Student: The target is human ferredoxin-fold anticodon-binding domain-containing protein 1 (FDXACB1).

Its sequence is: LYPPCYVHDVSFWIDQKKGFDELEFHTVARAVSQDTIISIQFLSRFQHPKTQQVSLCYRLTYQTCDKALTQQQVASMQSQFRKEIQQHLYVIPR

The starting nanobody, numbered sequentially along its chain, is: QVQLQESGGGLVQPGGSLRLSCAASGFTFSSYDMQWVRQAPEKGLEWVSSINKGGSITYYADSVKGRFTVSRDNAKNTLYLQMNSLKPEDAAQYYCARDIHTYTYTGMIRVATWSYQYRGQGTQVTVSS

Computed backbone of the complex, before any changes:
């Protein structure tokens, strides 16, 4: 039996003075999803030519072998993840 | 050489408490987020708790929230797990792990996956019924 897989992207502006801690980003993603995220793909970096603001985009893949995830559970985890990175990594989600 | 050594396990009654320690050496401990994971017989590794490099942010598996507390002392290169209100289902070999991910590249896309290759030998927690 092949369990369902849910994919959500997240993009955000980073605080260039504080920097972006990618290792902590991965830790937060894993913890908030109760360890159901199986991969995190870096997709893009954009720097605005006038303001110099930097935006990053990542793709999160949710899947478990042990129990079924629902779309609603994954949406809740994704929403919580967006809040956590804003608070702890000082990013502004888009 | 990265080394992690867990200690503090033992036999307790249900409802009891234990405090696990993990001594770290061979790397700059304060630069890494740390994890506790556990493994019951014939089961896979189960994530228990995470703590960021500075110790200010902690996370817990739903099964242990309110009962377990993770902490670290970066001056002593030591990670801790305070386990209260222990249940029979908490019986397992407990490991501390340095939070490591492996990057692979597919074209221009970078993909991160997790590896627990830097963990100790573990310490056994047994909860008698």
């Amino acid at each position: 039996l092949y369990p369902p897989c849910y994919v959500h992207d997240v993009s955000f502006w980073i605080d260039q003075k504080k920097g972006f801690d990618e290792l902590e980003f991965h830790t937060v993603a894993r913890a908030v999803s109760q360890d159901t995220i199986i991969s995190i793909q870096f997709l893009s970096r954009f720097q605005h030519p006038k303001t110099q603001q930097v935006s990053l985009c990542y793709r999160l893949t949710y899947q478990t072998c042990d129990k079924a995830l629902t779309q609603q559970q994954v949406a809740s985890m994704q929403s919580q993840f967006r809040k956590e990175i804003q608070q702890h990594l000082y990013v502004i989600p888009r | 050489q990265v080394q992690l050594q867990e200690s503090g396990g033992g036999l307790v009654q249900p409802g009891g408490s234990l405090r696990l320690s993990c001594a770290a050496s061979g790397f700059t401990f304060s630069s890494y987020d740390m994890q506790w994971v556990r493994q019951a017989p014939e089961k896979g590794l189960e994530w228990v708790s995470s703590i960021n490099k500075g110790g200010s942010i902690t996370y817990y598996a739903d099964s242990v929230k309110g009962r377990f507390t993770v902490s670290r002392d970066n001056a002593k290169n030591t990670l801790y797990l305070q386990m209260n209100s222990l249940k029979p289902e908490d019986a397992a070999q407990y490991y501390c792990a340095r939070d490591i991910h492996t990057y692979t590249y597919t074209g221009m896309i970078r993909v991160a996956t997790w590896s627990y290759q830097y963990r100790g030998q573990g310490t056994q927690v047994t909860v008698s019924s």

Tutor: All structures and binding effects here are computed predictions, not measurements.

Student: What does Asp99→Ser do in the binder's CDR3?

Tutor: The mutant is predicted to bind far more weakly than the starting design, which stays our reference. Asp99 hydrogen-bonds to target Thr27, and the shorter, neutral serine may be a poor substitute. The mutant has no reliably modelled complex in which to check that.

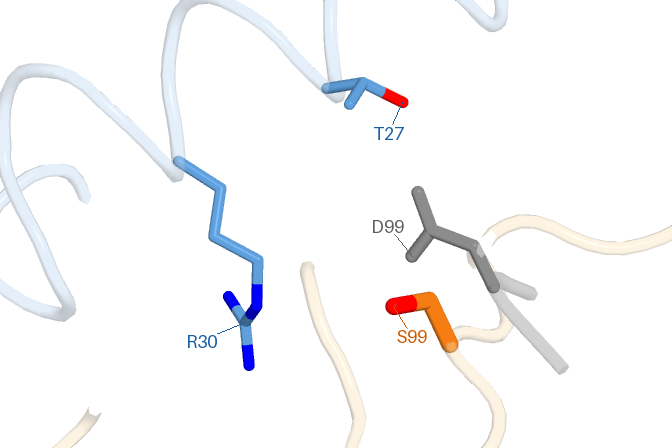
Asp99→Ser is shown near target Thr27 and Arg30, with the old side chain gray, the new one orange and target residues blue. Only one of the repeated predictions is pictured each time, with dashes for its possible hydrogen bonds; a bond that most other predictions lack is treated as absent in the text.

Student: And Trp114→Gln, in the same loop?

Tutor: Predicted binding is far weaker. Trp114 rests against target Arg30, whereas the glutamine mutant cannot be placed with confidence. A broad aromatic ring can lie along an arginine, and a flexible amide probably cannot replace that surface.

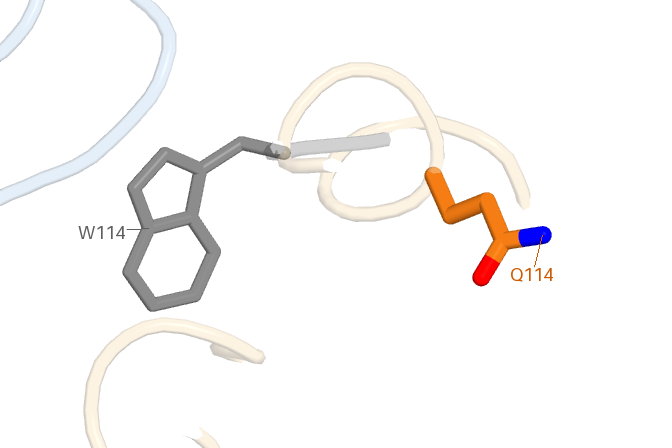
Trp114→Gln is shown with the old binder laid onto the new pose.

Student: What about Val111→Thr, also in CDR3?

Tutor: It is predicted to bind far more tightly and becomes the reference. Threonine keeps valine's branched shape and its contact with Gln41 on a target strand, while adding a hydrogen bond to that residue. Elsewhere, binder Asp99 trades its bond to target Thr27 for a salt bridge with Arg30, and binder Trp114 gains contact with target Ile38 and Ser39. The benefit may come from both the hydroxyl and a better-seated loop.

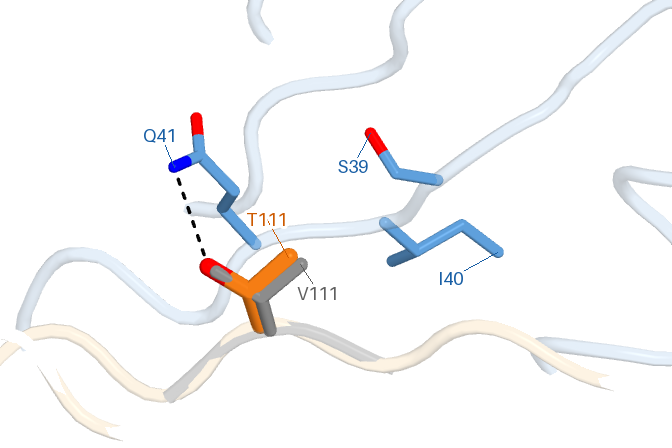
Val111→Thr is shown beside target Ser39, Ile40 and Gln41.

Student: How does Ser50→Asn in CDR2 compare with that reference?

Tutor: This mutant is predicted to bind more weakly, so serine stays. Ser50 only grazes Thr27 and Ala31 on a target helix. Asparagine presses against Thr27, while binder Asp33 loses its hydrogen bond and packing there. The longer side chain seems to disturb its neighbours, despite some new contacts nearby.

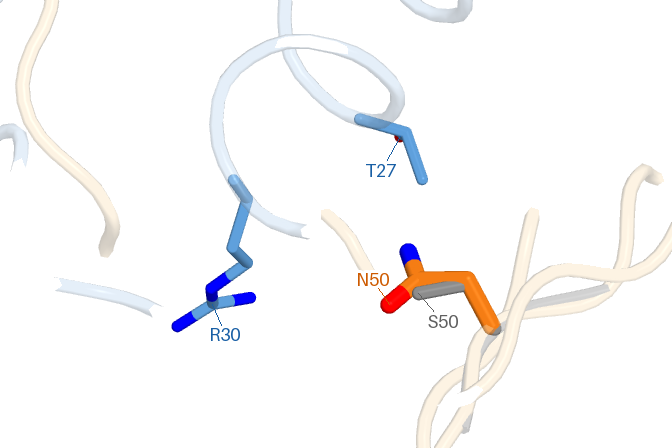
Ser50→Asn is shown near target Thr27 and Arg30, with the old binder laid onto the new pose.

Student: What happens with Trp114→Ala in CDR3?

Tutor: The nanobody is predicted to bind far more weakly. In the reference, the ring now spans target Arg30, Ile37, Ile38, Ser39 and Ile40. A methyl group presumably leaves most of that patch uncovered, though no dependable arrangement emerges for this mutant.

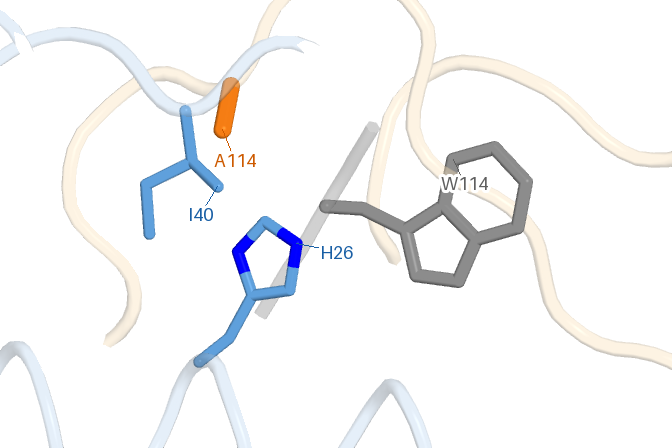
Trp114→Ala is shown near target His26 and Ile40, with the old binder superimposed on the new pose.

Student: And Ser50→Thr in CDR2?

Tutor: With threonine it is predicted to bind more tightly, and the mutation is carried forward. Both residues only brush target Thr27 and Ala31, so the contacts do not explain the gain. Perhaps the extra methyl steadies the binder locally without the reach of asparagine.

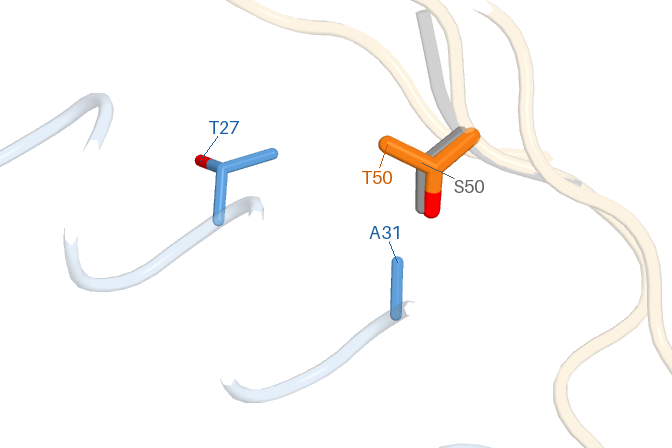
Ser50→Thr is shown beside target Thr27 and Ala31.

Student: How does Trp114→Asp in CDR3 fare?

Tutor: It is predicted to bind far more weakly, and its position on the target is uncertain. Aspartate could in principle pair with target Arg30, but tryptophan also covers the stretch from Ile37 to Ile40. A small, charged group is probably a poor match for those isoleucines.

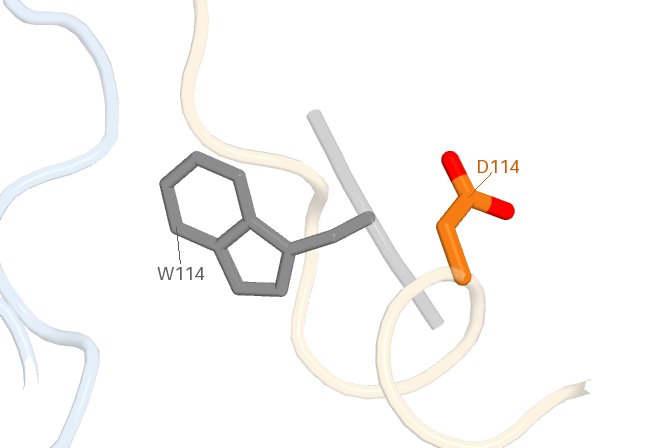
Trp114→Asp is shown with the old binder superimposed on the new pose.

Student: What does Gln35→Trp do in CDR1?

Tutor: Tighter binding is predicted, making this the new reference. Glutamine hardly reaches target Arg30, whereas tryptophan lies against both Thr27 and Arg30. These sit about a turn apart on the helix, and the larger ring plausibly fills spare room beside them.

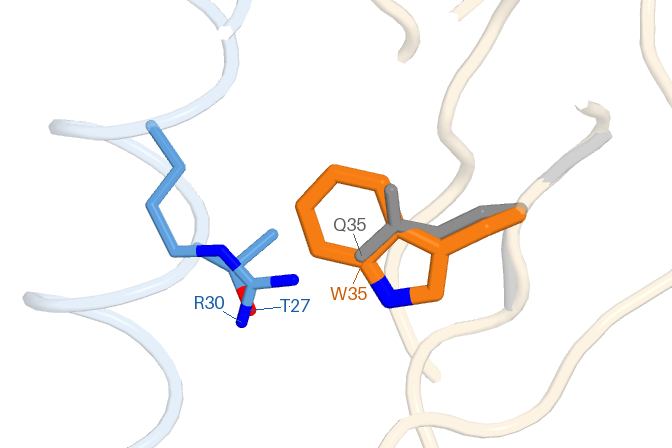
Gln35→Trp is shown with target Thr27 and Arg30.

Student: Suppose CDR3 takes Trp114→Glu and Tyr116→Arg together?

Tutor: The double mutant is predicted to bind far more weakly and is set aside. It removes the ring covering target Arg30 and Ile37 through Ile40, along with the tyrosine that hydrogen-bonds to target Asp35. No trustworthy complex results. The other mutations at 114 suggest that losing tryptophan could be enough, so Arg116 cannot be judged separately.

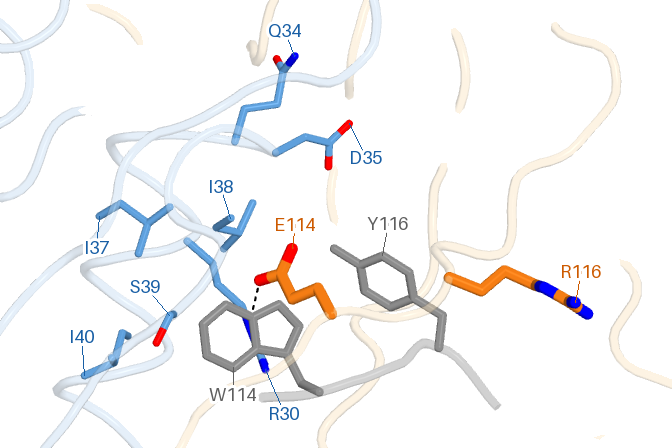
Trp114→Glu and Tyr116→Arg are shown with target Arg30, Gln34, Asp35 and Ile37 through Ile40.

Student: What about Arg110→Trp in CDR3?

Tutor: That too is predicted to bind far more weakly. Arg110 forms a salt bridge with target Glu22, and meets target Phe42 through packing and a backbone-to-backbone hydrogen bond. Tryptophan cannot supply the charge, and its bulk may upset the backbone pairing, but the mutant's placement is too uncertain to tell.

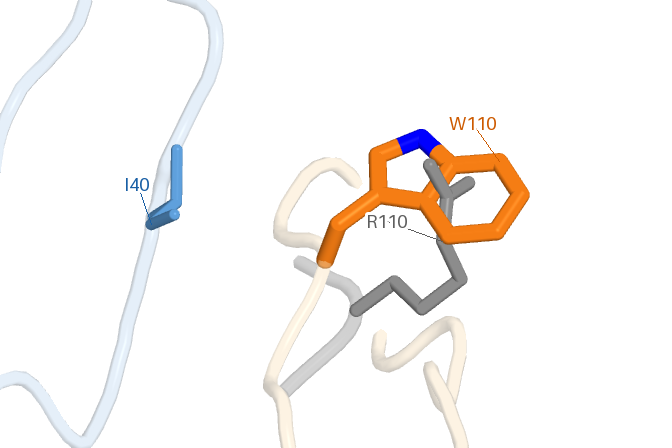
Arg110→Trp is shown near target Ile40, with the old binder laid onto the new pose.

Student: And Asp33→Ile in CDR1?

Tutor: Predicted binding is far weaker, so the reference stands. Isoleucine still touches target Thr27 but lacks aspartate's hydrogen bond to it. Binder Tyr59 also loses its contact with target Val32 and its hydrogen bond to Glu84. The bulky, branched side chain may therefore shift the surrounding interface, and the missing Thr27 bond need not be the cause.

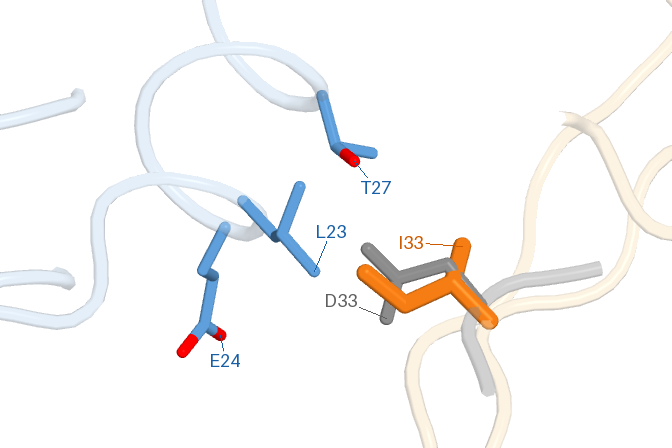
Asp33→Ile is shown near target Leu23, Glu24 and Thr27.

Student: What comes of pairing Asp33→Ala in CDR1 with His101→Tyr in CDR3?

Tutor: This mutant is predicted to bind slightly more tightly, and both mutations join the reference. Alanine keeps contact with target Thr27 without the hydrogen bond. Tyrosine, like histidine, sits against target Leu23 and His26, but it also reaches Arg30 and hydrogen-bonds there instead of to His26. That reach may help, as may removing a negative charge near target Glu24. Neither mutation appears alone, so neither can take the credit.

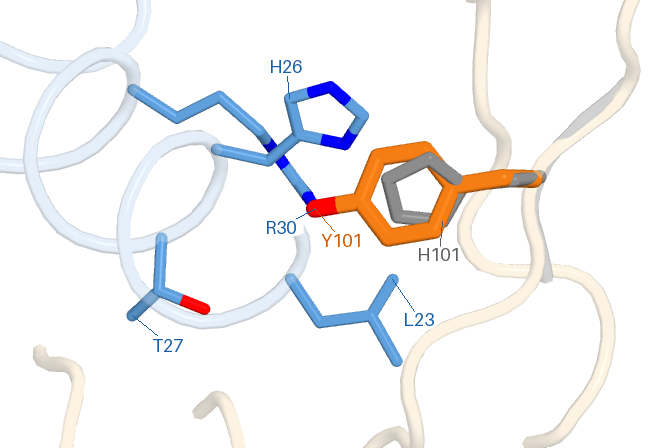
His101→Tyr is shown with target Leu23, His26, Thr27 and Arg30.

Student: How about Ile57→Asn in CDR2?

Tutor: It is predicted to bind far more weakly. Isoleucine leans on target His88, and asparagine keeps that contact while hydrogen-bonding to His88 and Glu24. Other hydrogen bonds appear too, but binder Trp35, Trp47 and Tyr59 lose their packing with target Thr27, Asp35 and Val32, respectively. Polar groups must shed water to pair up, so the new bonds may not repay the lost packing.

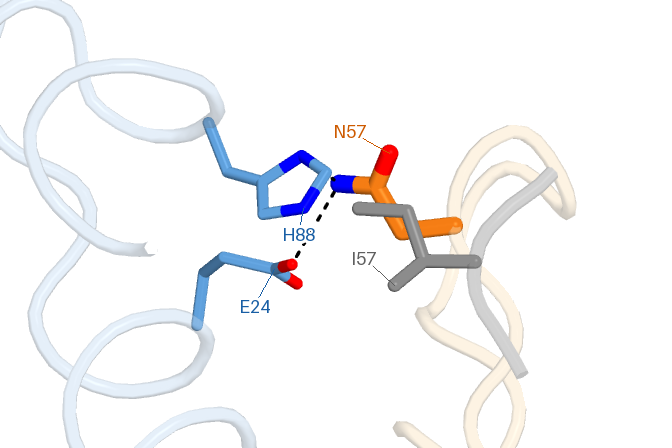
Ile57→Asn is shown beside target Glu24 and His88.

Student: And Tyr101→Asn in CDR3?

Tutor: The mutant is predicted to bind slightly more weakly, so tyrosine stays. Asparagine hydrogen-bonds to target His26 but gives up the ring's contacts with Leu23, His26 and Arg30, including the bond to Arg30. Binder Trp114 also gains contact with target His26 and loses Ile38. The small cost suggests that the new contacts partly compensate.

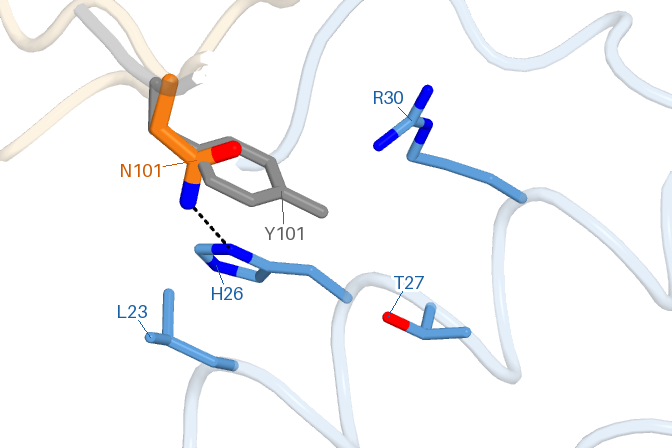
Tyr101→Asn is shown with target Leu23, His26, Thr27 and Arg30.

Student: Which design comes out best overall?

Tutor: The one carrying Asp33→Ala, Gln35→Trp, Ser50→Thr, His101→Tyr and Val111→Thr. It is predicted to bind far more tightly than the start, with a confidently modelled interface.

Its sequence is: QVQLQESGGGLVQPGGSLRLSCAASGFTFSSYAMWWVRQAPEKGLEWVSTINKGGSITYYADSVKGRFTVSRDNAKNTLYLQMNSLKPEDAAQYYCARDIYTYTYTGMIRTATWSYQYRGQGTQVTVSS

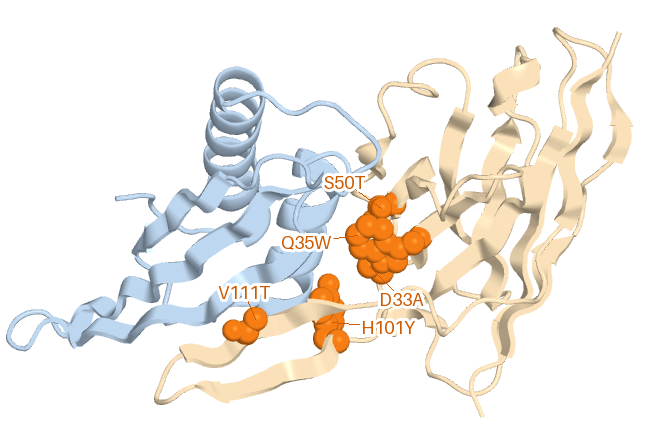
The whole final complex is shown with the target pale blue, the binder pale orange and side chains that differ from the start as orange spheres.

Student: So what does this target want from a binder?

Tutor: The predictions favor a CDR3 that spans the target's helix and the neighbouring strand. Tryptophan at binder position 114 covers target Arg30 and the isoleucine-rich patch, arginine at 110 pairs with target Glu22, and aspartate at 99 pairs with target Arg30. Threonine at 111 adds a hydrogen bond to target Gln41 and gives the largest predicted gain.

Along the helix, they favor tryptophan at binder position 35 and a compact threonine at 50, with a slight preference for alanine at 33 together with tyrosine at 101. Nonpolar isoleucine at 57 suits target His88.

They disfavor small or polar replacements for binder Trp114, serine at 99, tryptophan at 110, isoleucine at 33, and asparagine at 50 or 57. An added hydrogen bond appears most useful when the packing around it is preserved.